Side chain swaps in a minibinder for orotate phosphoribosyltransferase

The target is orotate phosphoribosyltransferase from Armatimonadota, an enzyme of pyrimidine biosynthesis.

Target sequence, possibly a single domain: MLTENEVREIFLASNALLNGHFRLSSGRHSGEYWEKFWVLQHPNHVQTLCAEIVRRYENDSIEVVLGPTTGGILLAFEVARQLGVRALYAEKEGGERMLRRGLALEAGTRTLIVDDIMTSGGAVKECLDLAVKHDANIIGTAVLVDRSGGTVNLFARQEALLTVSAQTFAPEECPLCAQSLPIQNPDTSHVKK

Starting binder, 63 residues: RRGNRNFKKFSREELEEEAEYLKNQLEYMEKRLLQNGDSDDEITERFKKKLKQLKEVEKLLKQ

The site on the target takes in a helix from K125 to H134, the loop from D135 to I139, a second loop from N153 to A156, and a patch around E63, G108 and R110. The binder meets it with two helices and an N-terminal loop.

Every structure and verdict here is computed, and no affinity is measured. Each candidate is compared with the parent, the best design so far. Swapped residues always belong to the binder, and the partners they touch belong to the target.

Q: In the N-terminal loop, R2 grazes A107, while N24 in the first helix rests against F155 and A156. Would the binder be predicted to bind better or worse after R2->Y/N24->D?

A: Far worse. The candidate cannot be placed reliably on the target. A negative charge may be costly beside these nonpolar residues, though the tyrosine could share the blame.

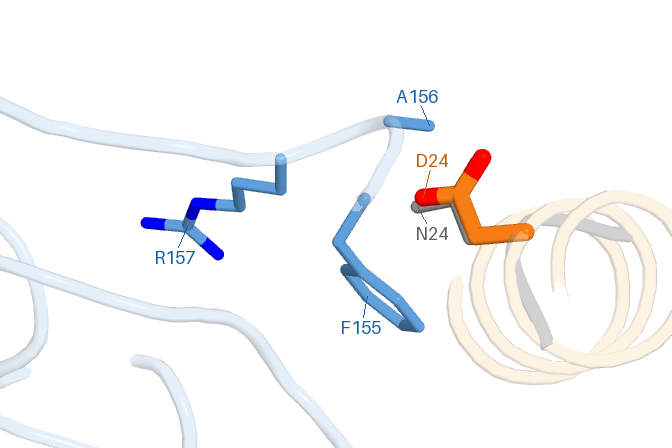
N24->D, laid onto the parent's pose near target F155, A156 and R157, with the old side chain gray, the new one orange and target residues blue. The close-ups each come from a single predicted structure, whose polar contacts are dashed; the text follows the consensus of the predictions, so the two can differ.

Q: In the second helix, E42 brushes K133 and K49 forms a salt bridge with D135. Is the E42->P/K49->V version expected to be a better binder than the parent?

A: No, a much poorer one. Neither new residue keeps a lasting contact, and binder K50 loses its hydrogen bond to the A136 backbone. Valine cannot pair with aspartate, and proline may distort the helix.

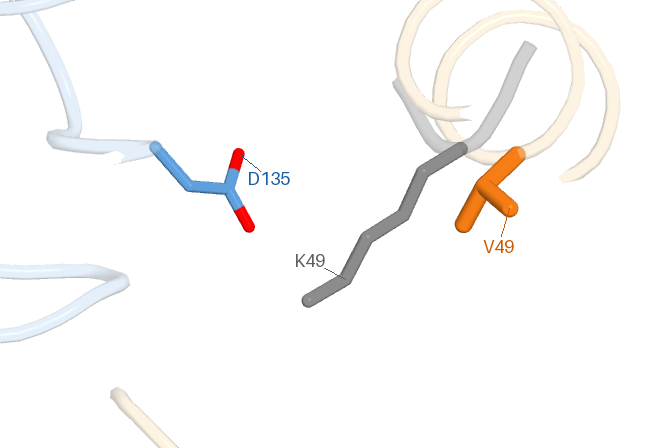
K49->V beside target D135.

Q: Y21, in the first helix, hydrogen bonds to D60 and lies against R110 and I139. R46, in the second, lies along V132 and D135 and bonds to the K133 backbone. Would Y21->I/R46->Y be predicted to outcompete the parent?

A: Plausibly not; they look evenly matched. I21 keeps only I139, while Y46 preserves the arginine's contacts and also leans on K133. Binder E17 takes over from E18 in pairing with target R110. Either these changes offset each other or they matter little, and the parent stays.

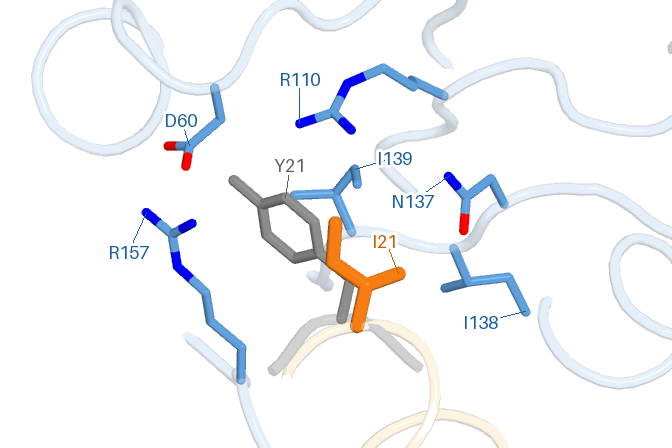
Y21->I with target D60, R110 and I139.

Q: E42 is just within reach of K133, and K50 in the second helix hydrogen bonds to the A136 backbone. Is predicted binding worse or better with E42->D/K50->S?

A: Much worse, with no dependable binding arrangement. Serine is probably too short to reach the target loop, and aspartate also suits a helix less well than glutamate.

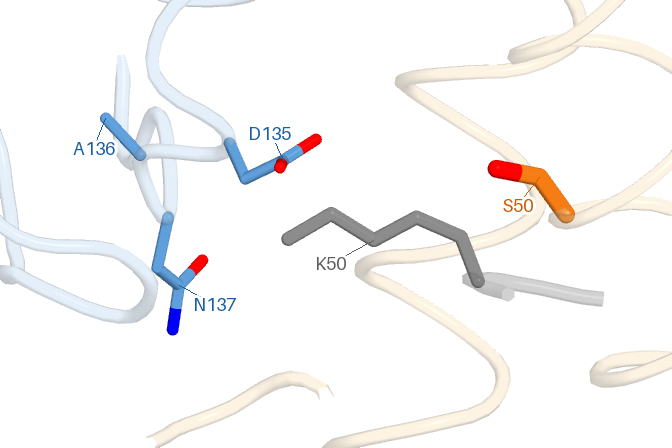
K50->S near target D135, A136 and N137.

Q: R1, at the binder's tip, has no settled partner, and E18 in the first helix forms a salt bridge with R110. Where does the prediction put R1->M/E18->D: stronger binder, weaker binder, or no change?

A: Weaker binder. M1 skims E63 and D18 still pairs with R110, so the contacts do not explain the loss. The shorter acid may make that pairing less comfortably.

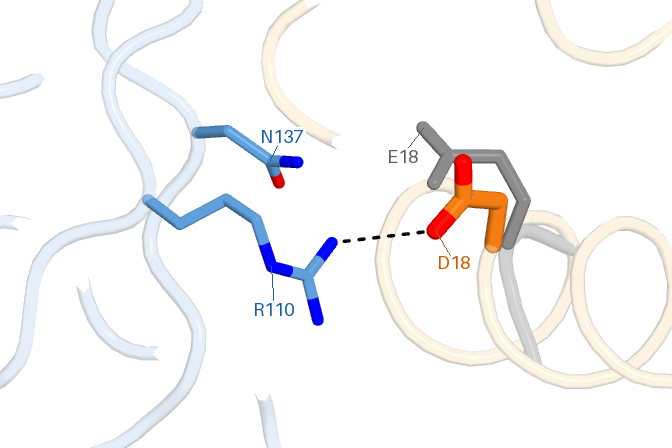
E18->D with target R110 and N137.

Q: M29 in the first helix sits against V132, and K50 bonds to the A136 backbone. Tighter or looser predicted binding after M29->A/K50->R?

A: Far looser, and the binder's position becomes uncertain. Alanine probably leaves V132 poorly covered. Arginine keeps the positive charge, but its broad tip may not fit where lysine's does.

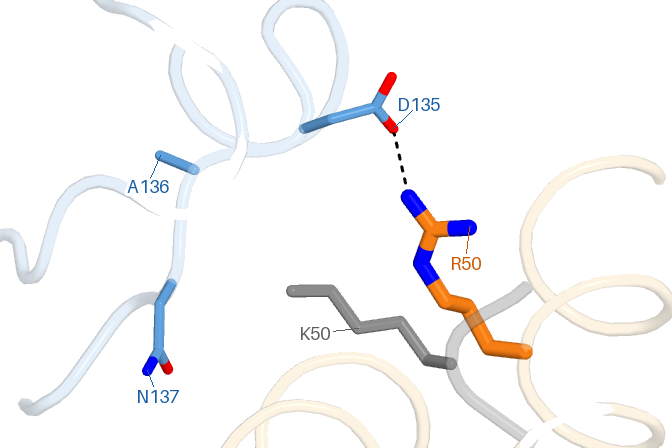
K50->R near target D135, A136 and N137.

Q: Y21 touches D60, R110 and I139, and N24 touches F155 and A156. Should we expect better or worse binding after Y21->R/N24->H?

A: Far worse, apparently, and no trustworthy complex emerges. Arginine would bring positive charge close to target R110, and histidine may crowd F155 and A156. Either could be responsible.

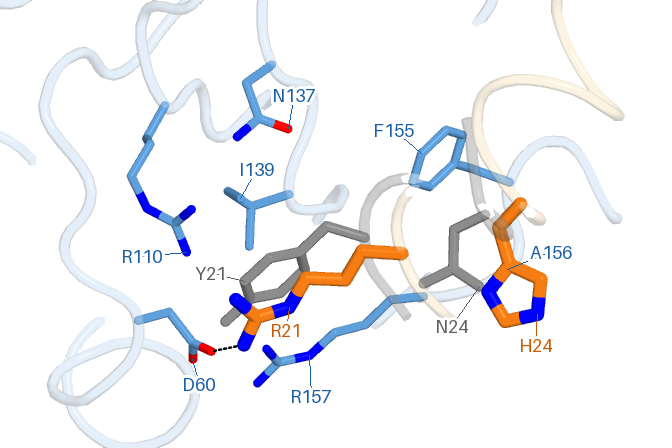
Y21->R/N24->H with target D60, R110, I139, F155 and A156.

Q: In the first helix, E27 lightly touches A156 and M29 covers V132. Does E27->T/M29->Q make a better predicted binder than the parent?

A: No, a far poorer one, with no clear placement. Glutamine is close to methionine in length but polar. Taken with the alanine candidate, this suggests V132 favors a sizeable nonpolar neighbor, although neither swap is tested alone.

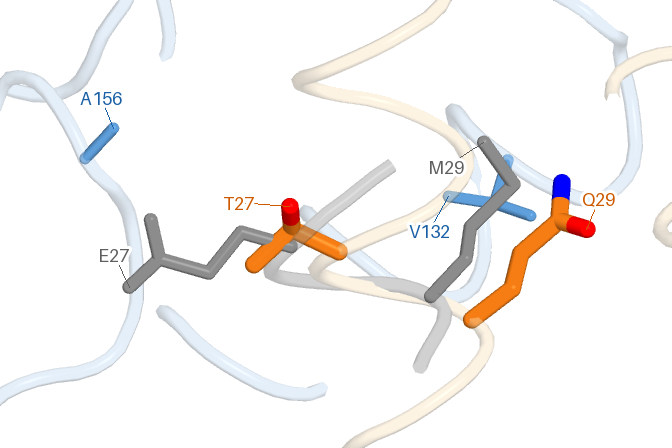
E27->T/M29->Q near target V132 and A156.

Q: Q35, late in the first helix, grazes K125, and I43 in the second grazes V132. Would we expect Q35->V/I43->M to outcompete the parent?

A: No, plausibly it would lose. M43 settles against V132 and binder R46 gains contacts nearby, but V35 has no regular partner and binder Y28 leaves L154. Valine offers a lysine no polar group and is a poor helix former, which may outweigh the extra packing.

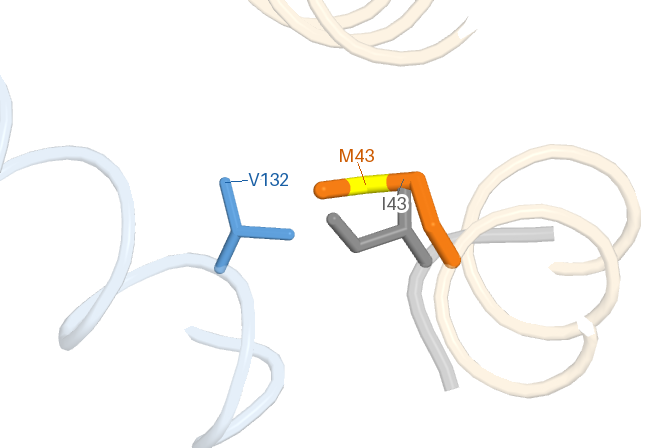
I43->M beside target V132.

Q: E18 pairs with R110, and R46 contacts V132, D135 and the K133 backbone. Is modelled binding worse or better with E18->L/R46->F?

A: Much worse, with no convincing docked structure. An earlier candidate tolerates tyrosine at 46, so suspicion falls more on leucine, which cannot pair with R110. Phenylalanine does lack tyrosine's hydroxyl, however, and may contribute.

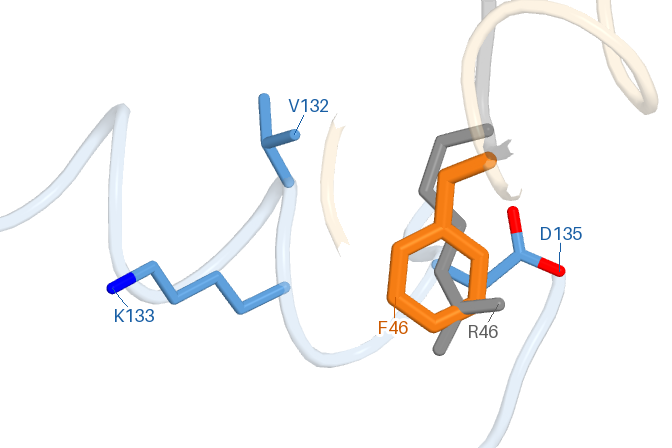
R46->F with target V132, K133 and D135.

Q: Q25, in the first helix, hydrogen bonds to N137 and the I138 backbone and nestles against both residues and F155. Q35 only brushes K125. Which predicted bin suits Q25->N/Q35->E: stronger binder, weaker binder, or no change?

A: Stronger binder, and both swaps pass into the new parent. N25 keeps those hydrogen bonds, though it lets go of F155, and E35 forms a salt bridge with K125. That pairing is an appealing explanation, since binder R32 places its own positive charge near K125, but the swaps arrive together and neither can take sole credit.

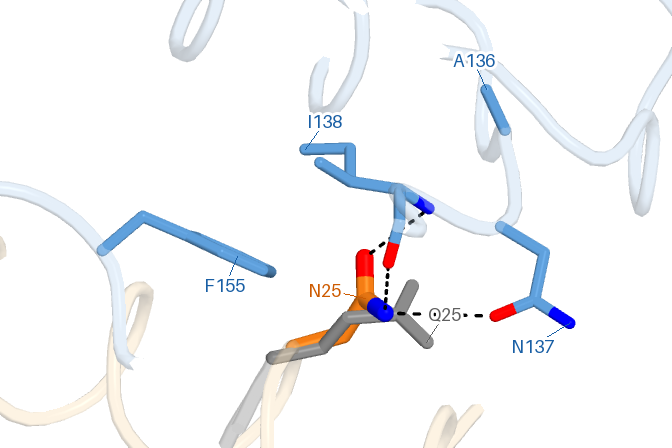
Q25->N with target A136, N137, I138 and F155.

Q: In this parent, K31 in the first helix bonds to the N153 backbone, and K50 pairs with D135 as well as bonding to the A136 backbone. Tighter or looser modelled binding after K31->S/K50->Y?

A: Far looser, and where the binder sits is left in doubt. Serine probably falls short of N153, and tyrosine has no charge to offer D135.

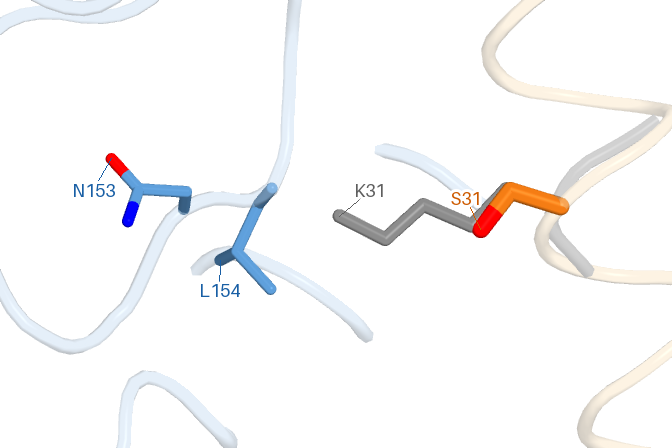
K31->S, laid onto the parent's pose near target N153 and L154.

Q: N4, in the N-terminal loop, has no consistent partner, while K50 holds D135 and A136. Would predicted binding be better or worse after N4->K/K50->Y?

A: Far worse. K4 finds no partner either, and Y50 keeps the A136 bond but loses the salt bridge. Farther away, binder R5 loses E63 and G108, and binder E18 loses N137. Tyrosine at 50 is common to this candidate and the previous one, making it the likelier cause.

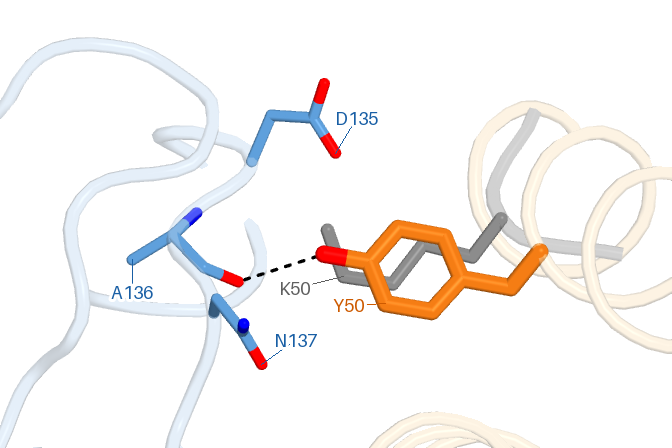
K50->Y with target D135, A136 and N137.

Q: R5, in the same loop, pairs with E63 and bonds to the G108 backbone, close to the like charge of R110. K50 engages D135 and A136. Is R5->K/K50->A predicted to be a better binder than the parent?

A: No, a much poorer one that finds no secure placement. Alanine can make neither of K50's side chain interactions, which fits the other losses at 50, though lysine at 5 may also bond less well than arginine.

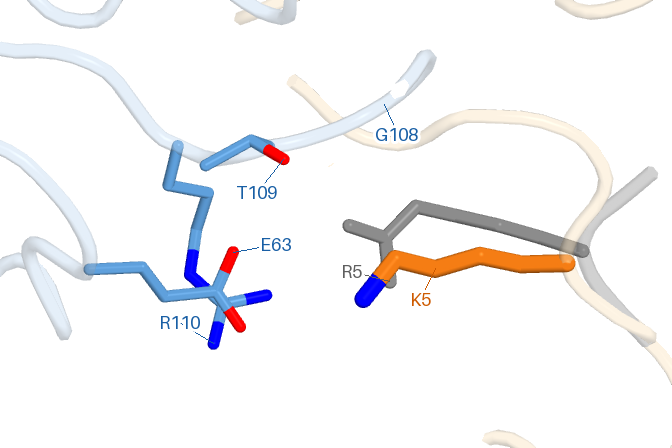
R5->K, laid onto the parent's pose near target E63, G108 and R110.

Q: In the first helix, E16 makes no sustained contact, and Y21 bonds to D60 and leans on R110 and I139. Would E16->I/Y21->V be expected to outcompete the parent?

A: Yes, plausibly it would, and it becomes the parent. I16 stays clear of the target, while V21 fits against N137 and I139. Binder N25 regains F155 and gives up its hydrogen bond to N137, which binder K50 now bonds to. A compact side chain at 21 may let the helix settle better. Yet isoleucine there brings no net gain in its own candidate, and I16 could be helping indirectly.

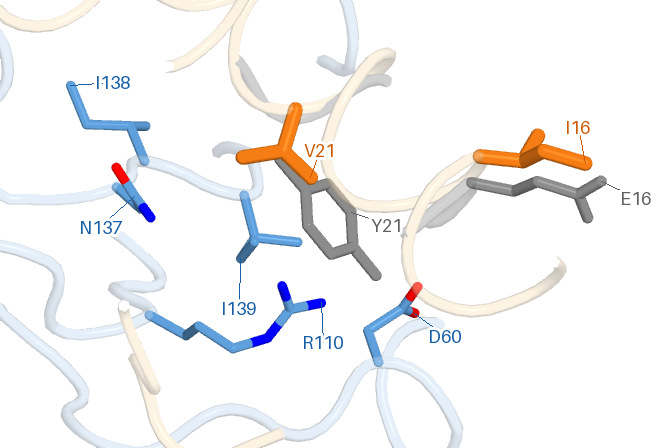
Y21->V, from E16->I/Y21->V, with target D60, R110, N137 and I139.

Q: G3, in the N-terminal loop, skims E63 and G108. K50 now pairs with D135, bonds to the D135 and A136 backbone, and both touches and bonds to N137. Is computed binding worse or better with G3->H/K50->H?

A: Worse. H3 only grazes A107 and G108. H50 touches and hydrogen bonds to D135 but loses the salt bridge, A136 and N137. Shorter and mostly uncharged, histidine seems to do only part of lysine's job.

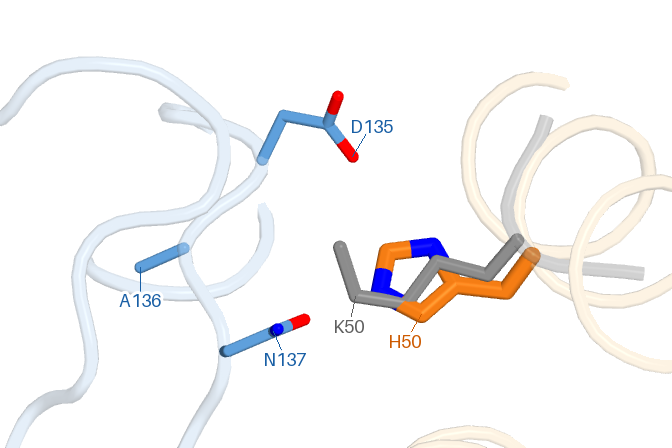
K50->H with target D135, A136 and N137.

The best design overall carries E16->I/Y21->V/Q25->N/Q35->E. It is predicted to bind far better than the start, and its interface is modelled with confidence.

Final sequence: RRGNRNFKKFSREELIEEAEVLKNNLEYMEKRLLENGDSDDEITERFKKKLKQLKEVEKLLKQ

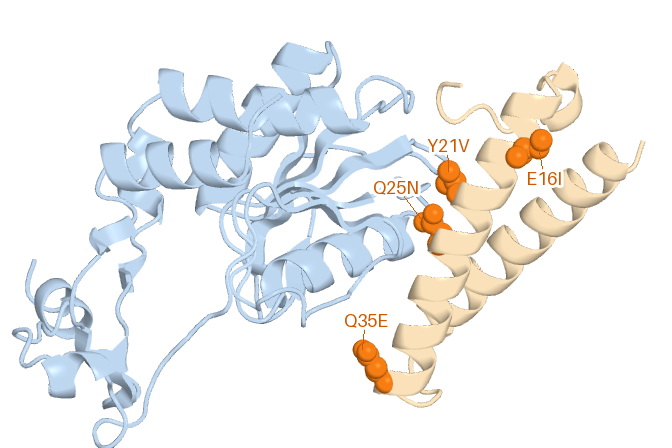
The final complex, with the target pale blue, the binder pale orange and side chains that differ from the start as orange spheres.

What does this target want? Along the binder's first helix, the predictions favor an acid at 18, preferably glutamate, for target R110, and a compact nonpolar residue at 21 for I139. They favor small neutral amides at 24 and 25 against F155, A156 and I138, methionine at 29 over V132, and glutamate at 35 for K125. Binder Y28 lies among target L128, V132, L154 and F155, and binder R32 pairs with D129. Both look central, though neither is ever swapped.

On the second helix, the predictions favor lysines at 49 and 50 for the target's D135 loop, while 46 appears to accept arginine or tyrosine. The most consistent warning is against replacing K50, since every candidate that does so falls behind, even with arginine. The predictions also discourage aspartate or histidine at 24, arginine at 21, a small or polar residue at 29, and proline at 42. All these preferences are inferred from paired swaps, so each is less certain for a swap made alone.